# Side-chain swaps in a minibinder against primosomal replication protein N

The binder covered a patch of β-strands and loops on primosomal replication protein N. One strand carried an arginine and a tyrosine and ran into a proline-containing loop. Valines and a glutamate lay on other strands, and a second loop presented arginine, serine and lysine.

Target sequence: MTFPAAATNLIRLSGQILERGALRYTPAGVPVVEFRLVHQSEQEEAGAMRRVECEMPCVAVGPTANLLTGAQTGDGLHLGGFIAARSLKSRTPVLHVKTIEFLEGNPDGIQTKR

Starting minibinder, 69 residues: GVEVVMKAKSMETARRVMKEVVKRFPELKNGLGLYIDEEGRFELDDDYVPDIEKIKKRIKEAVEELDAQ

This is the structural model for those sequences.
Amino acid sequence: MTFPAAATNLIRLSGQILERGALRYTPAGVPVVEFRLVHQSEQEEAGAMRRVECEMPCVAVGPTANLLTGAQTGDGLHLGGFIAARSLKSRTPVLHVKTIEFLEGNPDGIQTKR
Amino acid sequence: GVEVVMKAKSMETARRVMKEVVKRFPELKNGLGLYIDEEGRFELDDDYVPDIEKIKKRIKEAVEELDAQ
Repeated sequence: MTFPAAATNLIRLSGQILERGALRYTPAGVPVVEFRLVHQSEQEEAGAMRRVECEMPCVAVGPTANLLTGAQTGDGLHLGGFIAARSLKSRTPVLHVKTIEFLEGNPDGIQTKR
Repeated sequence: GVEVVMKAKSMETARRVMKEVVKRFPELKNGLGLYIDEEGRFELDDDYVPDIEKIKKRIKEAVEELDAQ
């Protein structure tokens, strides 16, 4: 199997936090937060409008993880990152979050408690 | 899934234990299979690690060694 260096793997997804795991650290001291994002939207496909929804397992590794420690269930996010399988054992896709934008109307206590 | 193995007495001890475990299992250093939380609990994810029982044993040994210091 060849791994091309310039292959595209860029995902953008908006949604709300459904579940957020605790802050944890790797042996190298890197912070990690796992969470699930629920997405709901209407999309045009083949001339029809469809209501779509999904839950996406997500992981933030590094400084991005620290942004999530104050986030709560229901907080709206716009995420950017890449998809990879959870592990060699599990082909479940996980969104590795590189960028986070908290959406307007987010009841996140961090944003309101400044 | 994720399994809590034990808790170190402090974050300082937990970090030292992590160093000792990585010496034996260097693949854990940059992987997503071993963690500590903010309370010093060690967590293993058996989806990312083979031989989870060997790693558990090393964690327990390292805690005992570092507590004896």

All structures and changes in binding described here were computed, and none was measured. Each round applied one or more swaps to the incumbent, the best design up to that point.

## Round 1: Leu34Val + Ile36Lys

Leu34Val + Ile36Lys was expected to hurt badly and was dropped. In the binder's second strand, Leu34 had rested on target Pro27, while Ile36 had paired backbone to backbone with target Tyr25. The variant could not be placed reliably, so no contacts were available to explain the loss.

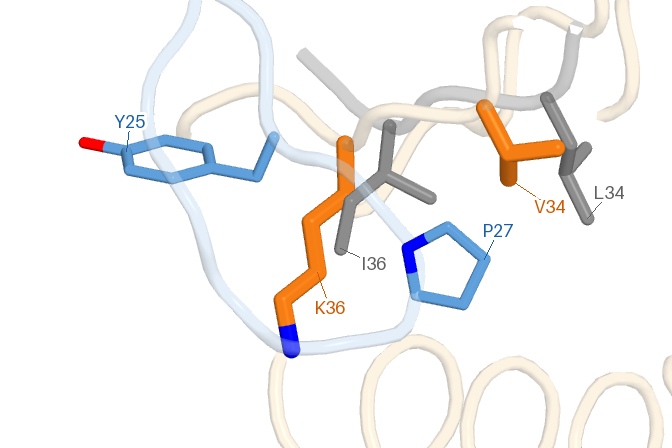
Leu34Val + Ile36Lys overlaid on the earlier pose near target Tyr25 and Pro27, with old side chains gray, new ones orange and target residues blue. Each close-up shows one of several predicted models, with close polar atoms joined by dashes; the description keeps to bonds found in a majority of the models.

## Round 2: Gly31Thr + Glu38Asp

With Gly31Thr + Glu38Asp, the modelled interaction stayed about level, and the starting design remained the incumbent. Both swaps were in binder loops. Thr31 reached target Pro27, whereas glycine had only grazed target Thr26, but the shorter Asp38 largely lost the glutamate's contact with target Leu23. These changes may have cancelled, or both may have mattered little.

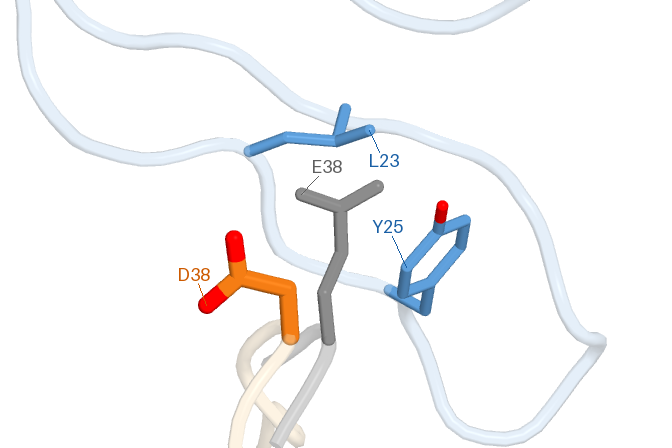
Glu38Asp beside target Leu23 and Tyr25.

## Round 3: Tyr35Thr

Tyr35Thr made the modelled interaction stronger and was carried forward. On the binder's second strand, tyrosine had spread over target Arg24, Tyr25, Thr26 and Val32. Threonine covered only Arg24 and Tyr25, but added side-chain and backbone hydrogen bonding to Arg24. Binder Arg41 and Glu43 also gained contacts with that arginine, and binder Leu32 settled against target Val32. A small, strand-favoring residue with a hydroxyl near the backbone probably allowed a closer fit.

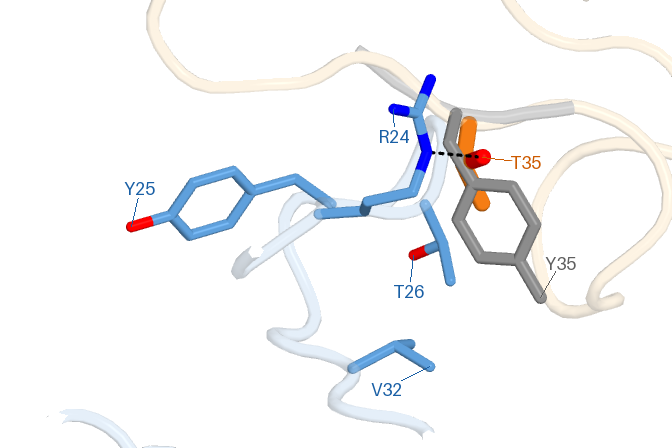
Tyr35Thr with target Arg24, Tyr25, Thr26 and Val32.

## Round 4: Val2Ile + Lys29Tyr + Glu43Phe

Val2Ile + Lys29Tyr + Glu43Phe was expected to help, and all three swaps entered the incumbent. In a binder loop, Tyr29 kept the backbone hydrogen bond with target Ala28 and added packing against Pro27 and Ala28, a nonpolar surface suited to a ring. Phe43, on the third strand, still lay against target Arg24 but gave up the salt bridge. Ile2, on the first strand, only skimmed the target.

Elsewhere, binder Thr35 picked up target Thr26, although it and binder Arg41 lost their backbone bonds to target Arg24. No single swap could be credited.

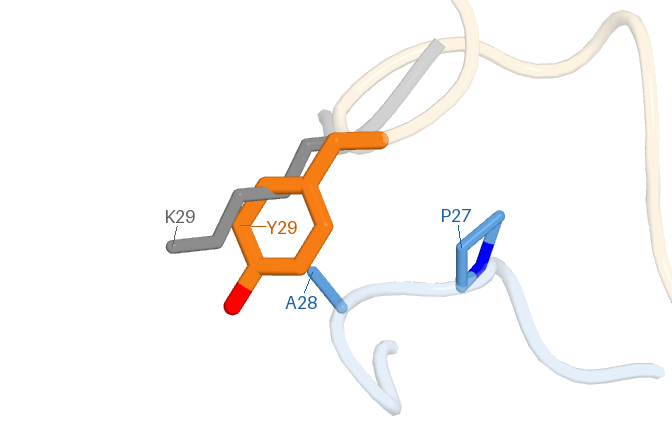
Lys29Tyr next to target Pro27 and Ala28.

## Round 5: Asp37Leu + Asp47Tyr

The modelled interaction became much weaker with Asp37Leu + Asp47Tyr, which was discarded. On the second strand, Leu37 leaned on target Arg24, which aspartate had hardly reached. In a binder loop, Tyr47 lay against target Arg86 and Ser90, but the salt bridge to Arg86 and the backbone hydrogen bond to target Ser87 were gone. Either swap could have caused the decline.

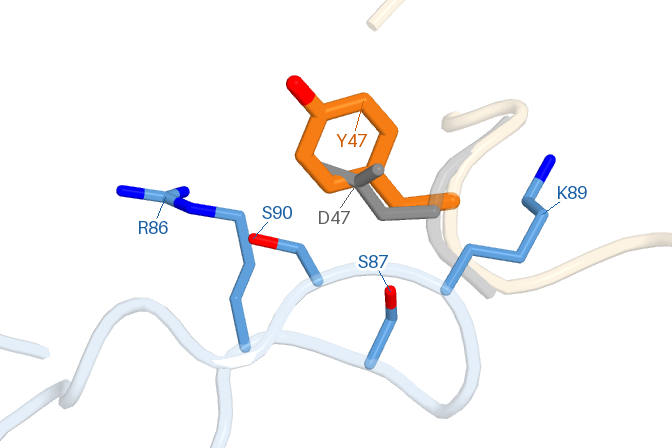
Asp47Tyr among target Arg86, Ser87, Lys89 and Ser90.

## Round 6: Asp47Lys

Asp47Lys was expected to hurt and was not kept. Lysine preserved the packing against target Arg86 and the backbone bond to target Ser87, but replaced the salt bridge with a positive charge close to the arginine. Repulsion was the likely cost.

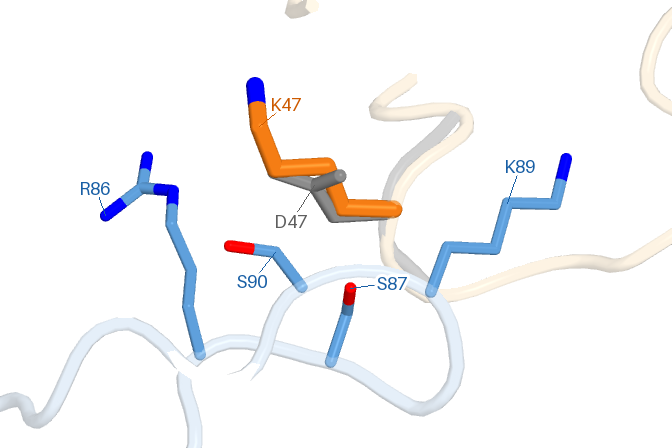
Asp47Lys facing target Arg86, Ser87, Lys89 and Ser90.

## Round 7: Asp37Leu + Phe43Gln + Asp46Gln

Asp37Leu + Phe43Gln + Asp46Gln weakened the modelled interaction sharply, so the incumbent stood. Leu37 again met target Arg24, while Gln43 lost most of the phenylalanine's contact with it. In the binder loop, Gln46 no longer made the backbone hydrogen bond to target Lys89. A new salt bridge from binder Asp45 to target Arg86 did not compensate. Sharing Asp37Leu with round 5 cast suspicion on that swap without isolating it.

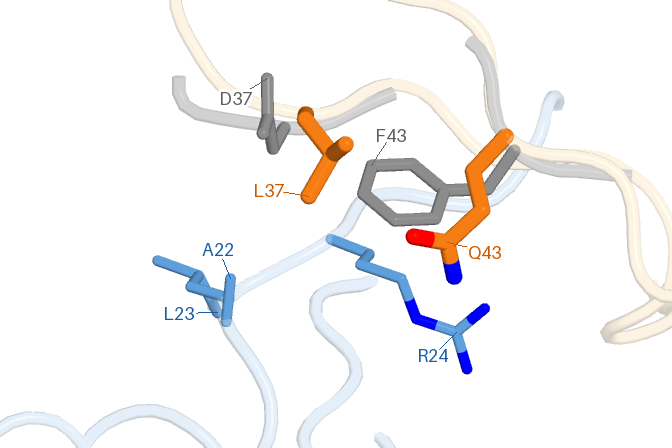
Asp37Leu + Phe43Gln near target Ala22, Leu23 and Arg24.

## Round 8: Leu32Tyr + Tyr48Leu

The modelled interaction grew stronger with Leu32Tyr + Tyr48Leu, and this pair of loop swaps was adopted. Binder Leu32 had touched target Val32 alone, whereas Tyr32 extended across target Val32, Glu34, Val59 and Val61. Leu48 stayed against target Arg86 but lacked the tyrosine's hydrogen bond to its backbone.

Binder Met11 also met target Tyr25 and binder Asp45 bridged to Arg86, while binder Tyr29 lost its backbone bond with target Ala28. Broader cover of the valine patch was a plausible source of the gain, though the swaps were not separated.

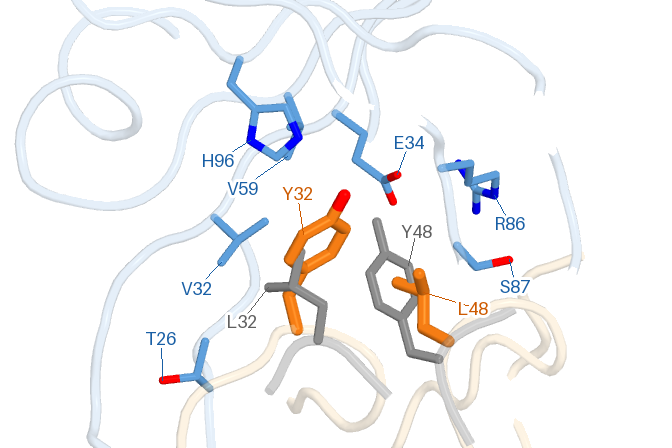
Leu32Tyr + Tyr48Leu with target residues including Val32, Glu34, Val59 and Arg86.

## Round 9: Asp37Val + Asp45Gln

Asp37Val + Asp45Gln was expected to hurt a great deal and was set aside. On the third strand, Gln45 removed a like-charge pairing with target Glu34 and hydrogen-bonded to target Arg24 and Glu34, at the price of the salt bridge to target Arg86. Val37, like the aspartate, only brushed the target. Binder Ile2, Glu38 and Asp46 lost their respective contacts with target Arg24, Tyr25 and Lys89, suggesting a disturbance beyond the swapped sites.

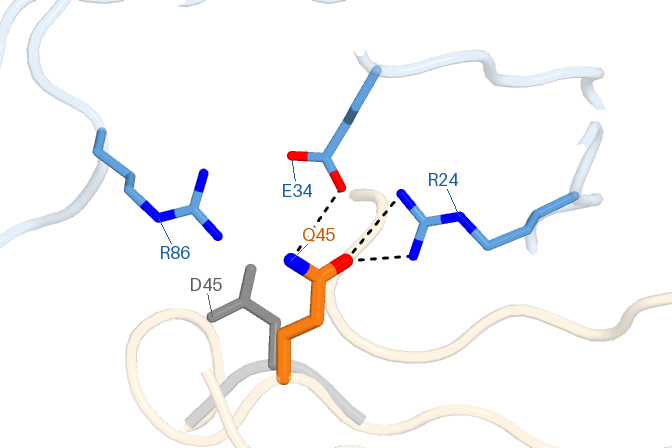
Asp45Gln with target Arg24, Glu34 and Arg86.

## Round 10: Ile36Val + Glu38His

Ile36Val + Glu38His was expected to make little difference and was not adopted. Val36 held the backbone pairing with target Tyr25, as suited another β-branched, nonpolar residue. His38 lost the glutamate's hydrogen bond to Tyr25, and binder Met11 also left that tyrosine, so neither contact appeared essential.

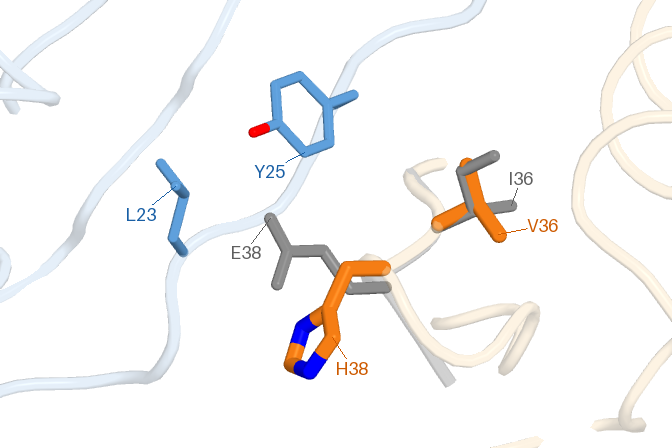
Ile36Val + Glu38His beside target Leu23 and Tyr25.

## Round 11: Met11Phe + Thr35Tyr + Ile36Asp

Met11Phe + Thr35Tyr + Ile36Asp left the modelled interaction far weaker and was rejected. Phe11, in the first helix, touched target Tyr25 as methionine had. Tyr35 lost the hydrogen bond to target Arg24 and reclaimed target Val32, while binder Tyr32 came away from target Val32 and Val59, as though the rings competed for space. Asp36 kept its backbone pairing but put a charge at a previously nonpolar strand position, possibly adding to the cost.

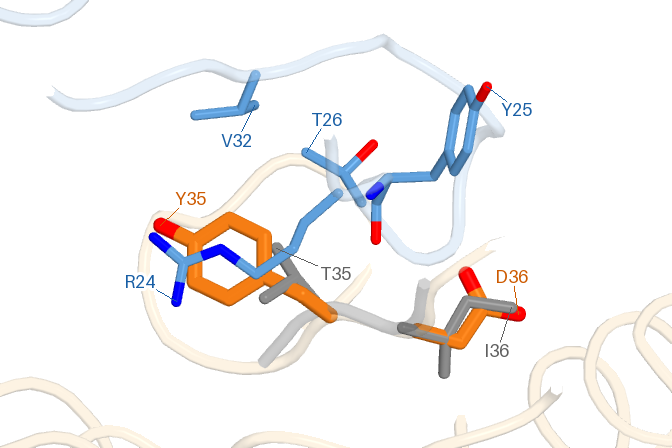
Thr35Tyr + Ile36Asp against target Arg24, Tyr25, Thr26 and Val32.

## Round 12: Tyr29His + Ile36Asp

Tyr29His + Ile36Asp was expected to hurt severely, and the incumbent was retained. No dependable binding arrangement emerged, leaving the fate of the packing against target Pro27 and Ala28 and the pairing with target Tyr25 unknown. As in rounds 1 and 11, a charge at binder position 36 accompanied a large loss, though never as the only swap.

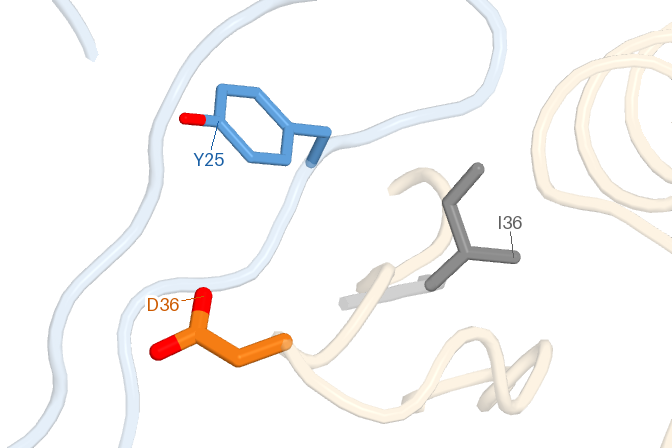
Ile36Asp superimposed on the earlier pose beside target Tyr25.

## Round 13: Asp47Tyr

Asp47Tyr alone left the modelled interaction essentially unchanged and was not kept. Tyrosine traded the salt bridge for packing against target Arg86 and Ser90, this time retaining the backbone bond to target Ser87. Binder Asp45 and Leu48 also lost their contacts with Arg86. The new packing may have offset these losses. The result pointed toward Asp37Leu as the problem in round 5, although the incumbent had since changed.

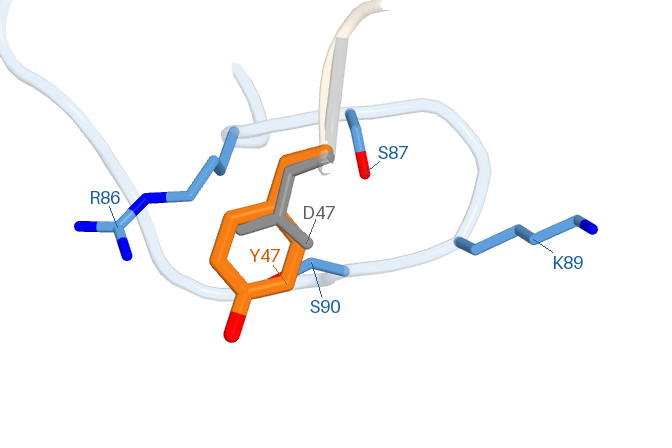
Asp47Tyr alongside target Arg86, Ser87, Lys89 and Ser90.

## Round 14: Phe43Ile

Phe43Ile was expected neither to help nor to hurt, so phenylalanine stayed. Isoleucine also lay against target Arg24, suggesting that this contact did not require a ring. Binder Ile2 slipped off Arg24, and binder Met11 and Glu38 off target Tyr25, without evident cost.

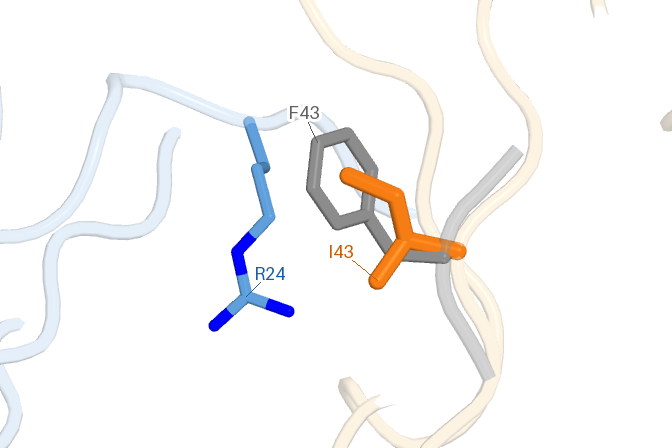
Phe43Ile next to target Arg24.

## Round 15: Ile2Tyr + Val22Leu + Tyr32Ser

A much weaker modelled interaction followed Ile2Tyr + Val22Leu + Tyr32Ser, and the swaps were dropped. Tyr2 still contacted target Arg24, and Leu22, in the first helix, still contacted target Pro27. Ser32, however, lost the tyrosine's spread over target Val32, Glu34, Val59 and Val61, and binder Leu48 left target Arg86. Uncovering the valine patch was the likeliest explanation, although the two enlarged side chains might also have strained the binder.

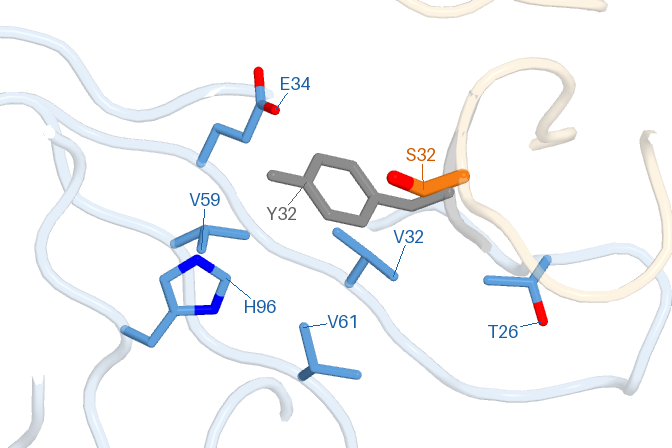
Tyr32Ser with target Thr26, Val32, Glu34, Val59, Val61 and His96.

## Round 16: Asp47Leu

The modelled interaction held roughly steady with Asp47Leu, which was not carried forward. Like tyrosine in round 13, leucine rested on target Arg86 and Ser90 and kept the backbone bond to target Ser87. The salt bridges to Arg86 disappeared, as did its contact with binder Leu48. Uncharged packing again seemed an adequate substitute.

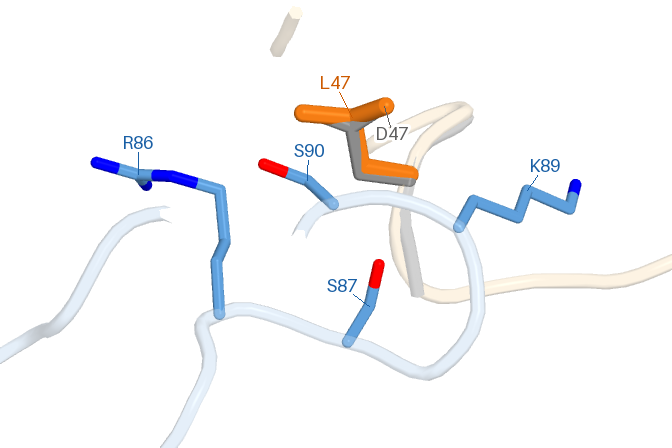
Asp47Leu near target Arg86, Ser87, Lys89 and Ser90.

## Round 17: Asp37Val

Asp37Val by itself was expected to hurt, and aspartate was retained. Neither residue made more than glancing contact around target Leu23, so direct contacts did not explain the result. Binder Ile2 lost its packing against target Arg24 and binder Glu38 its hydrogen bond to target Tyr25, but both losses had been tolerated in round 14. Asp37 may instead have supported the binder's own shape where the second strand entered a loop.

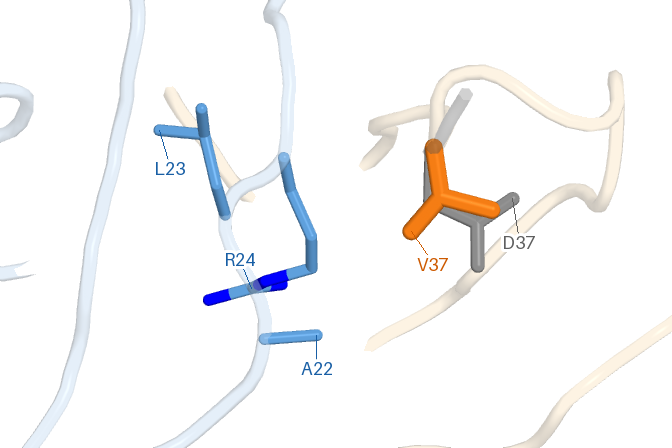
Asp37Val beside target Ala22, Leu23 and Arg24.

## Round 18: Tyr32Glu + Ile36Pro + Asp45Pro

With Tyr32Glu + Ile36Pro + Asp45Pro, the modelled interaction got far weaker, and the variant was discarded. It had no trustworthy placement, so only general chemistry offered reasons. Proline lacks the amide hydrogen used in strand pairing and could have disrupted the binder's second and third strands. Glu32 would also have brought a negative charge toward the target's valines and Glu34.

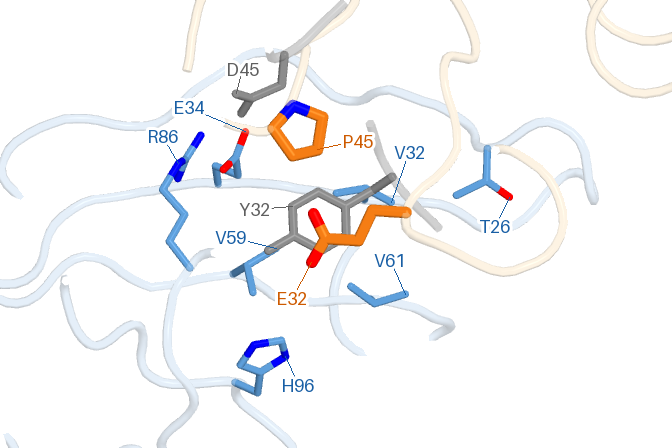
Tyr32Glu + Asp45Pro overlaid on the earlier pose, with target residues including Val32, Glu34, Val59, Val61 and Arg86.

## Round 19: Tyr29Lys

Tyr29Lys was expected to have almost no effect, and the incumbent stayed. The restored lysine only grazed target Thr26, Pro27 and Ala28, whereas tyrosine had lain against the latter two. That packing apparently contributed little in this design, leaving the source of the round 4 gain unresolved.

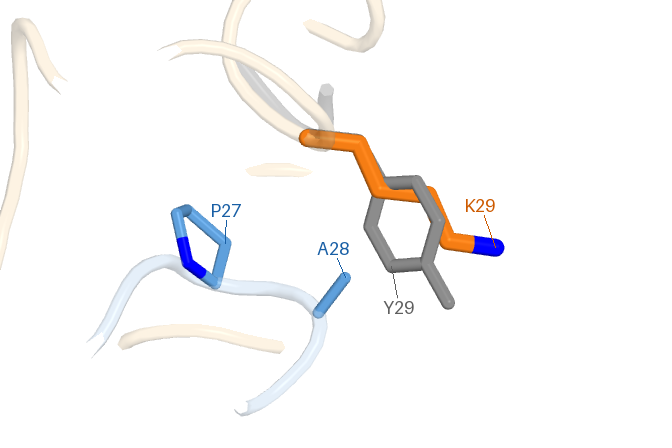
Tyr29Lys by target Pro27 and Ala28.

## The final design

The best design was the incumbent from round 8, carrying Val2Ile + Lys29Tyr + Leu32Tyr + Tyr35Thr + Glu43Phe + Tyr48Leu. Its modelled interaction was far stronger than that of the starting design, and its interface was predicted with confidence.

Final sequence: GIEVVMKAKSMETARRVMKEVVKRFPELYNGYGLTIDEEGRFFLDDDLVPDIEKIKKRIKEAVEELDAQ

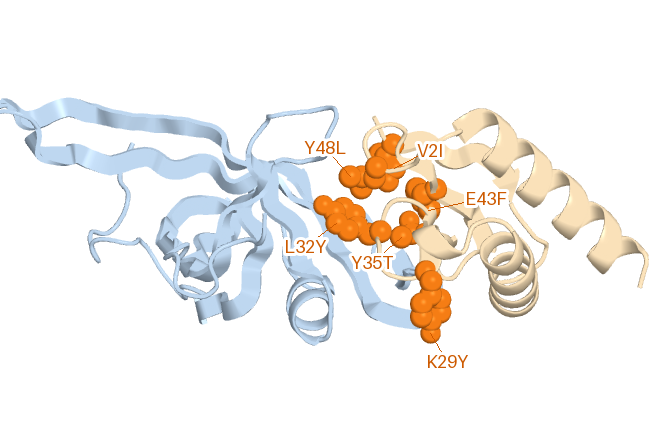
The final complex, with the target pale blue, the binder pale orange and the side chains that differ from the start as orange spheres.

## What this target wants from a binder

The predictions favored a binder strand laid along target Arg24 to Thr26, with the first helix's Met18 and Val22 against target Pro27. At binder position 35 they preferred a compact threonine that hydrogen-bonded to Arg24, the only gain traced to a single swap. Position 36 paired its backbone with target Tyr25 and accepted nonpolar, β-branched isoleucine or valine.

Around that strand, the favored designs had a tyrosine at binder position 32 covering the target's valine patch and a nonpolar residue at 43 against Arg24, though both features arrived in combined swaps. Binder residues 45 to 48 met the target's Arg86 loop, where position 47 could be acidic, aromatic or aliphatic. Positions 29 and 38 appeared tolerant.

The predictions argued against lysine at binder position 47 and against replacing Asp37 with a hydrophobic residue, despite its slight contact with the target. On the less certain evidence of combined swaps, they also disfavored charge or proline at 36, a small or acidic residue at 32, and removal of the aspartates at 45 and 46.